Student: How does a binder grip a site that mixes greasy side chains with charges of both signs? The target is an archaeal PadR family transcriptional regulator: MLCVSAICMCGHGHGPCHYPAVGLVQLLILRVLHERPSHGYQIMDELEKMTSMKYIPEAGAVYTILRRMEERGLVTSEWKKKQSGADRRVYTLTEAGVEALKEGLKAVKTRTELMDSLVQFYDAHFAEKEEGGDA

The starting minibinder is: SLQSIFFSYVDQKFKVARSGSSNALKEFRKLRKKFKKVIRKLRKGGVDKDEVDDLEEAMESAFLFFLLFINKNN

Computed backbone of the complex, before any changes:
Amino acid sequence: MLCVSAICMCGHGHGPCHYPAVGLVQLLILRVLHERPSHGYQIMDELEKMTSMKYIPEAGAVYTILRRMEERGLVTSEWKKKQSGADRRVYTLTEAGVEALKEGLKAVKTRTELMDSLVQFYDAHFAEKEEGGDA
Amino acid sequence: SLQSIFFSYVDQKFKVARSGSSNALKEFRKLRKKFKKVIRKLRKGGVDKDEVDDLEEAMESAFLFFLLFINKNN
Repeated sequence: MLCVSAICMCGHGHGPCHYPAVGLVQLLILRVLHERPSHGYQIMDELEKMTSMKYIPEAGAVYTILRRMEERGLVTSEWKKKQSGADRRVYTLTEAGVEALKEGLKAVKTRTELMDSLVQFYDAHFAEKEEGGDA
Repeated sequence: SLQSIFFSYVDQKFKVARSGSSNALKEFRKLRKKFKKVIRKLRKGGVDKDEVDDLEEAMESAFLFFLLFINKNN
């Protein structure tokens, strides 16, 4: 089982989410907003940077996720005027959003510990076979 | 069904990842565009908004997941 399903943020299910990885992008957005209130482009820039790679988020999907987070009370948003350029909608994490971030991170921590134990099991039972512990 | 659409999406991404293609990023982006059109059609067809939103979120998260997967293996 991939760990991302354990960080499900859907409010519709009564157990594990049906889709693997559903909460991954939401969890990263919660992380970004924990650092500071941000507008959509800032959030997308931060997602790209924190993945250390060429993940350029799909804007429509990110805005769908943000809208649903607001509907669930995890964030609030307001229009902010810019000195130049168009006004931007700025998202701010709520107390419920902070709690959701904490719970998501706890789930990741638990899954990481489980993954580590599986690696140790592999090393104990199969690395001898490969002589691969040194290679 | 929406679940079958998701699993088709994941299956195609898995095939791209297993191929070892140097163009995996490009192929993943093409798949994302293709399924974005599917999302649009589902919304026009009046499929439940929350279910389509769940699918859209899942597809974007799967895209990110597969990017992390290929980066780890490259």

Tutor: It has to cover nonpolar patches while giving polar groups partners. Here the binder's third helix does most of that, meeting target Leu24, Val25 and Tyr55 as well as Glu58, Arg67 and Arg68. All the structures and binding outcomes we discuss are computer predictions, not measurements.

Student: What about Ser61Asn? This serine in the third helix hydrogen-bonds to the backbone of target Ala21 and Val25.

Tutor: Predicted affinity is about level, so the start remains the incumbent. Asparagine bonds to the backbone of target Leu24 and Val25, and to Gln26. However, the pose shifts and the first helix loses target Tyr19 and Pro20, perhaps cancelling the gain.

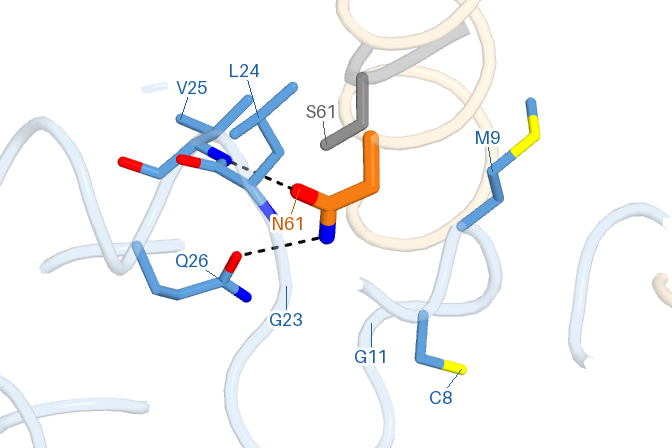
Ser61Asn near target Leu24, Val25 and Gln26, with the old side chain gray, the new one orange and target residues blue. Each close-up shows one of several predicted models, with close polar atoms joined by dashes; the discussion ignores those that don't recur across predictions.

Student: And Ala58Ile, on the same helix, where alanine rests against target Tyr19?

Tutor: It is expected to be a weaker binder, and no reliable pose emerges. The branched side chain may need more room than alanine's spot offers.

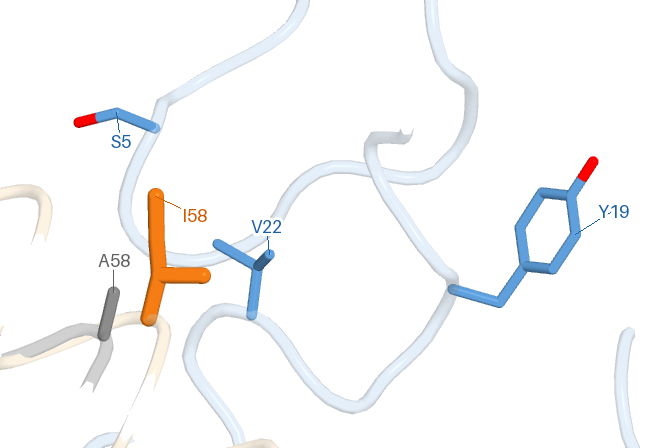
Ala58Ile with target Ser5, Tyr19 and Val22.

Student: Binder Leu64 nestles among target Leu24, Val25 and Tyr55. What does Leu64Ile do?

Tutor: It underperforms in silico, leaving the binding mode uncertain. Both residues are greasy, so shape probably matters: isoleucine branches closer to the backbone.

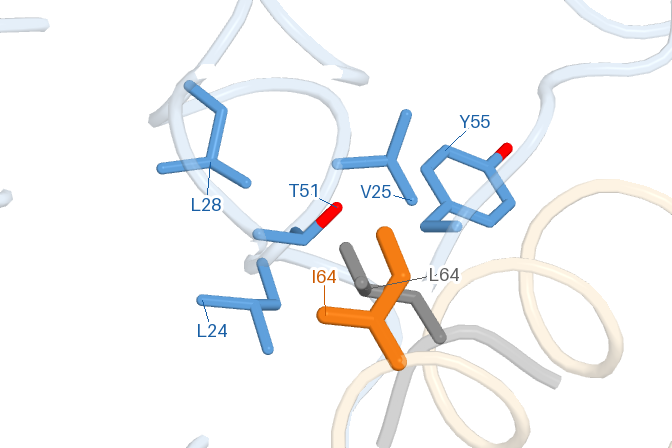
Leu64Ile among target Leu24, Val25, Leu28 and Tyr55.

Student: How about Glu57Phe? The glutamate lies against target Val22 and Ile65 and forms a salt bridge with Arg68.

Tutor: That is expected to reduce affinity, and the complex cannot be modelled with confidence. A ring cannot replace the charge pairing, which is the likely cost.

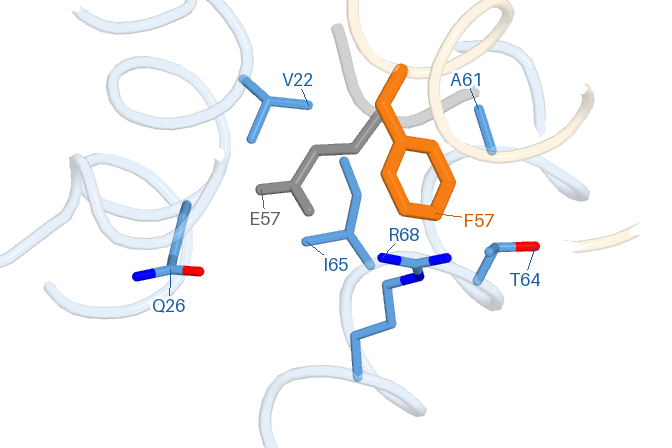
Glu57Phe with target Val22, Ile65 and Arg68.

Student: Take Gln3Tyr + Arg32Tyr + Leu64Thr + Asn71Trp. Gln3 touches target Tyr19, second-helix Arg32 bonds to target Ile56's backbone, Leu64 fills its greasy patch, and Asn71 has no steady partner.

Tutor: This variant underperforms in silico, with no dependable pose. Threonine branches early like isoleucine, making position 64 a suspect, but any of the edits could be responsible.

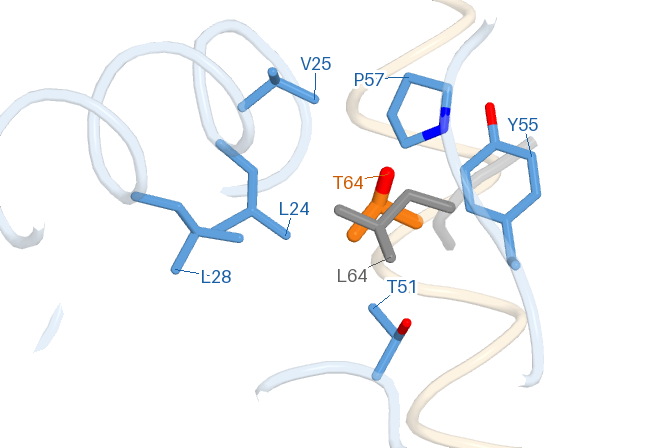
Leu64Thr with target Leu24, Val25 and Tyr55.

Student: What of Asp50Thr + Asp53Gln + Glu60Leu + Leu68Thr? Asp53 pairs with target Arg67, and Glu60 bonds to target Tyr55 and Glu58's backbone. Asp50 grazes target His12 and Arg68, while Leu68 brushes target Leu24 and Thr51.

Tutor: A weaker binder is expected, and its placement is unresolved. Losing a salt bridge and hydrogen bonds together could explain that, though no edit is isolated.

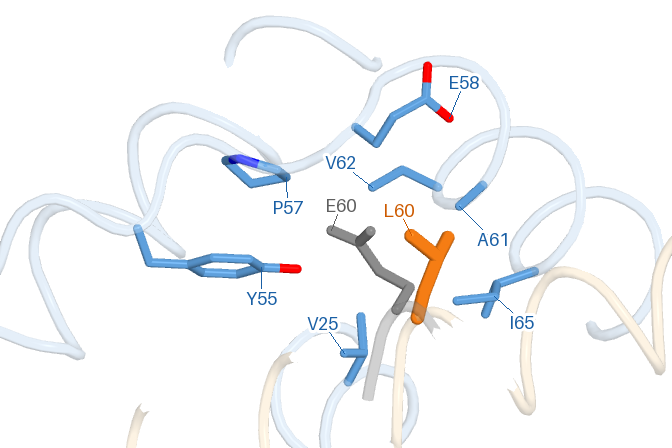
An overlay of Glu60Leu with target Tyr55, Glu58 and Ala61.

Student: And Lys36Asn? That second-helix lysine forms a salt bridge with target Glu58.

Tutor: It outperforms in silico and becomes the incumbent. Asparagine only skims Glu58, so the contacts don't explain the gain. Exposed salt bridges often contribute little, since water competes for both charges.

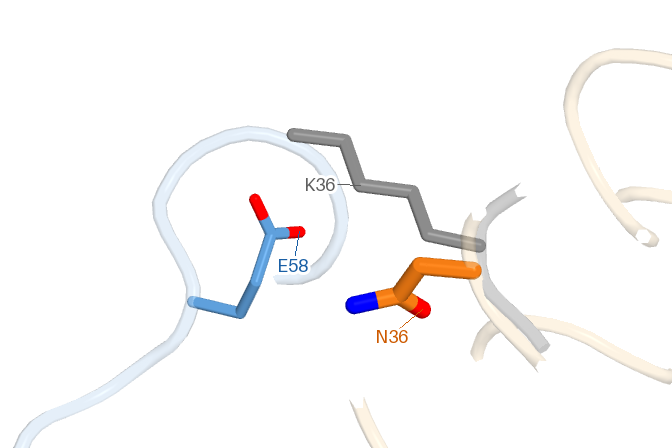
Lys36Asn beside target Glu58.

Student: On that background, consider Lys49Arg + Ser61Asn + Phe65Tyr + Leu67Ile. Lys49 sits near target Arg67, a like charge, and Leu67 leans on target Tyr55. Ser61 now only brushes target residues 21 to 25, and Phe65 grazes target Leu24.

Tutor: The set is expected to enhance affinity, and all four edits carry forward. In a shifted pose, Asn61 bonds to target Gln26 and the Leu24 and Val25 backbone, while Ile67 meets target Lys54 and Tyr55. Arg49 lies against target Arg67 despite their charges, and Tyr65 lightly touches target Leu24 and Arg111. Asn61's bonds may help, but alone it made no difference earlier, so the credit belongs to the group.

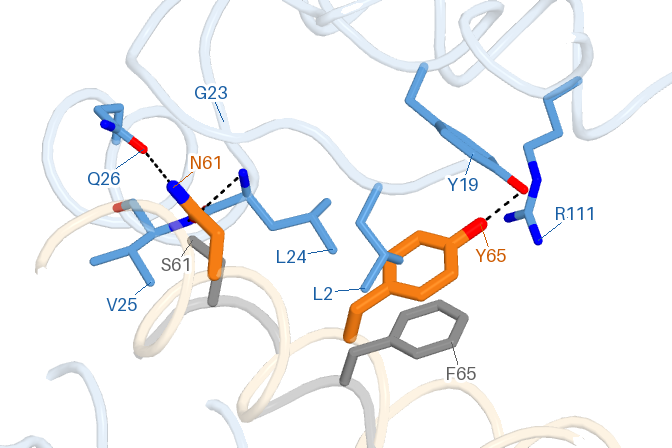
Ser61Asn and Phe65Tyr with target Leu24, Val25, Gln26 and Arg111.

Student: What happens with Arg32Glu + Ala58Glu + Glu60Leu + Asn71His? Arg32 and Glu60 hold their bonds to the target's Tyr55 to Glu58 loop. Ala58 just reaches target Val4, and Asn71 target Lys54.

Tutor: It is expected to be a much weaker binder, lacking any trustworthy pose. Both sets of loop bonds are probably lost, and Glu32 may repel target Glu58. Glu60Leu has appeared in two losing variants, though never alone.

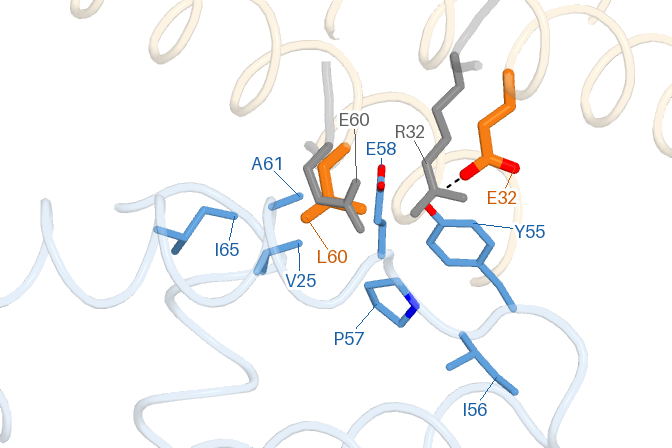
Glu60Leu and Arg32Glu with target Tyr55, Ile56 and Glu58.

Student: Ser22Pro changes a binder loop residue with no lasting target contact. How does it fare?

Tutor: A stronger binder is expected, and it takes over as incumbent. Proline makes no steady contact either, so any benefit is presumably indirect, perhaps from stiffening the loop.

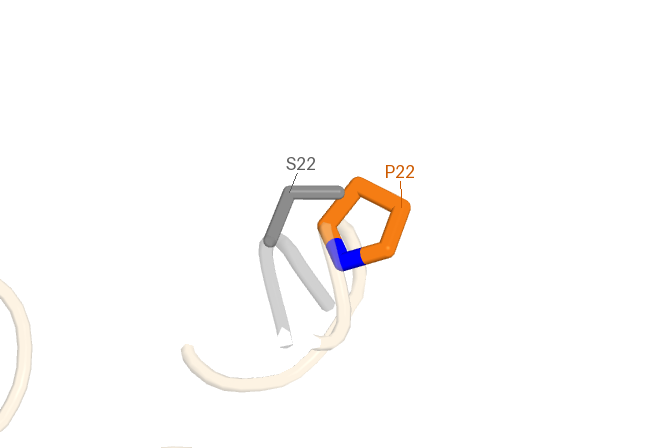
Ser22Pro, with no target residue close enough to draw.

Student: And Phe14Gln, in the first helix, also without a steady target partner?

Tutor: It is expected to reduce affinity. Glutamine merely grazes target Leu2, which explains little. The ring may support the binder's own fold.

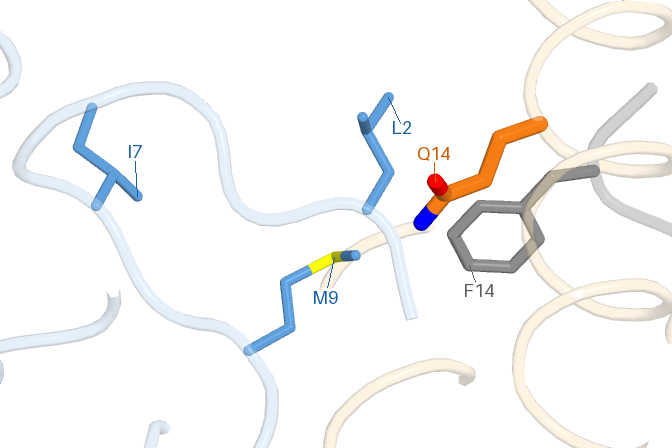
Phe14Gln with target Leu2, Ile7 and Met9.

Student: What about Lys44Arg, at a second-helix position clear of the target?

Tutor: It performs about the same in silico, so lysine stays. Arginine keeps the charge and likewise finds no partner.

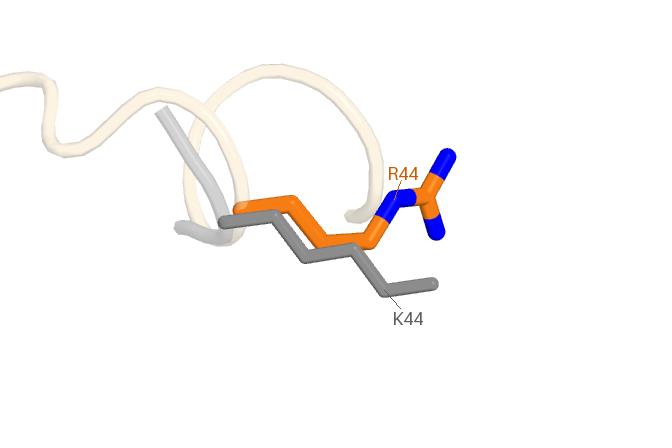
Lys44Arg, with no target residue within drawing range.

Student: Leu25Ile is on that helix too, and the leucine has no consistent target contact.

Tutor: That variant underperforms in silico. Isoleucine brushes target Lys54, and binder Arg29 gains contact with target Ile56, so the new contacts don't account for it. Early branching may suit the helix less well.

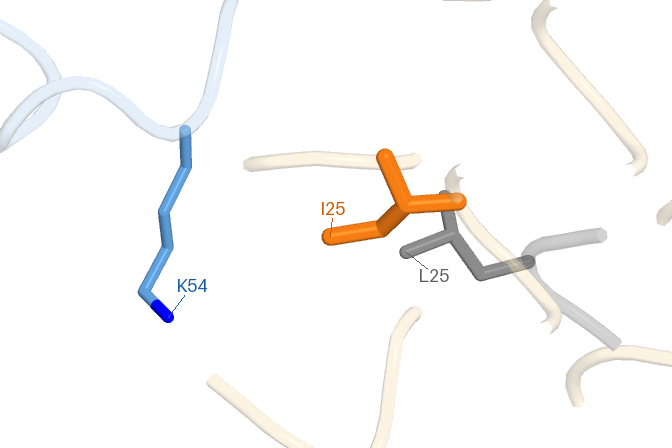
Leu25Ile near target Lys54.

Student: And Asn74Gln, at the binder's C-terminus, where nothing holds the target?

Tutor: Predicted affinity is essentially unchanged, and the incumbent stands. The longer amide also stays unengaged.

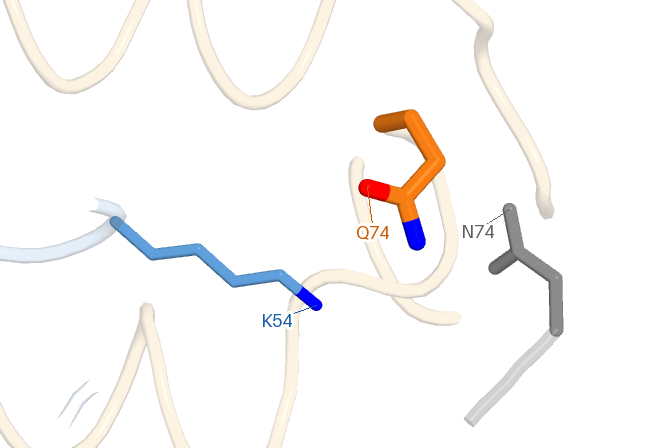
An overlay of Asn74Gln near target Lys54.

Student: How about Phe69Met? This third-helix ring only just touches target Leu24.

Tutor: It is expected to reduce affinity sharply. Methionine loses that touch, although binder Asn36 gains a bond to target Glu58 and Asn71 meets target Lys54. So faint a contact hardly explains the drop; the ring may brace the binding helix.

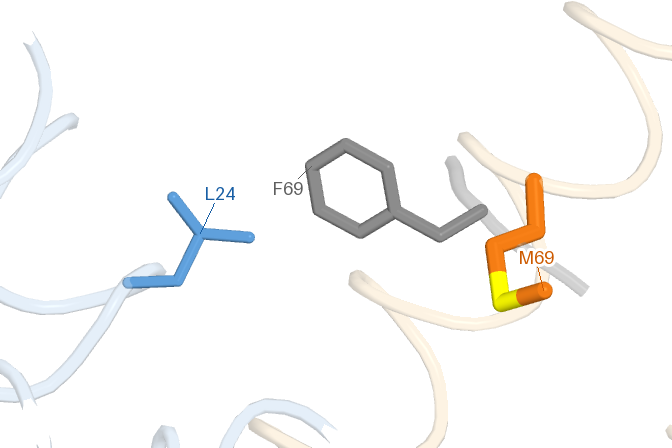
Phe69Met near target Leu24.

Student: And Arg29Gln, on the second helix, where arginine has no regular target partner?

Tutor: It ties in silico and is not kept. Glutamine makes no steady contact either, suggesting this charge matters little.

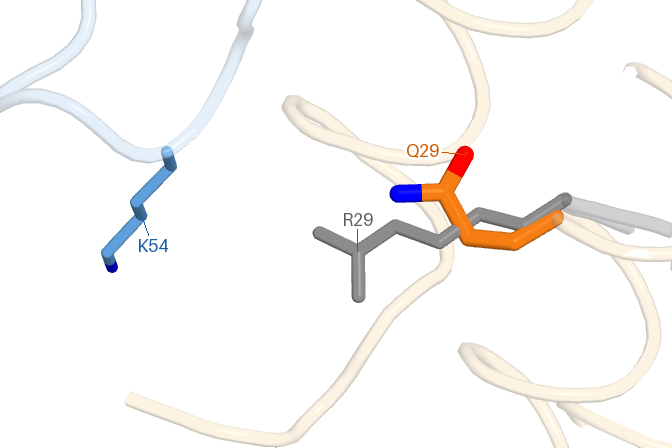
Arg29Gln near target Lys54.

Student: Which design is best overall?

Tutor: The one carrying Ser22Pro + Lys36Asn + Lys49Arg + Ser61Asn + Phe65Tyr + Leu67Ile. It is expected to be a far stronger binder than the start, and its interface is confidently modelled. Its sequence is: SLQSIFFSYVDQKFKVARSGSPNALKEFRKLRKKFNKVIRKLRKGGVDRDEVDDLEEAMENAFLYFILFINKNN

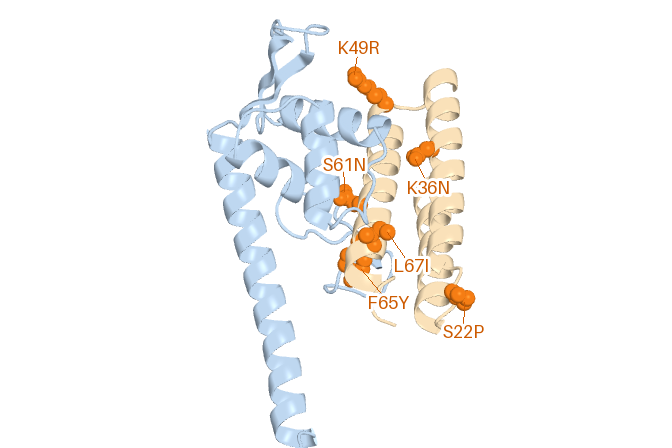
The final complex, with the target pale blue, the binder pale orange and side chains that differ from the start as orange spheres.

Student: So what does this target want?

Tutor: The predictions favor a helix presenting both greasy and polar side chains. Binder Leu64 covers target Leu24, Val25, Leu28 and Tyr55, flanked by nonpolar Phe63, Ile67 and Leu68. Binder acids at 53, 54 and 57 answer target Arg68, with Asp53 also reaching Arg67. Binder Glu56, Glu60, Asn61 and Arg32 supply hydrogen bonds, many to the target's backbone.

Away from the main contacts, the predictions favor Pro22 and Asn36, and keeping Phe14, Leu25 and Phe69. They disfavor early branching at 64, bulk at 58, a ring replacing Glu57 and, less certainly, stripping the polar groups from 32 and 60.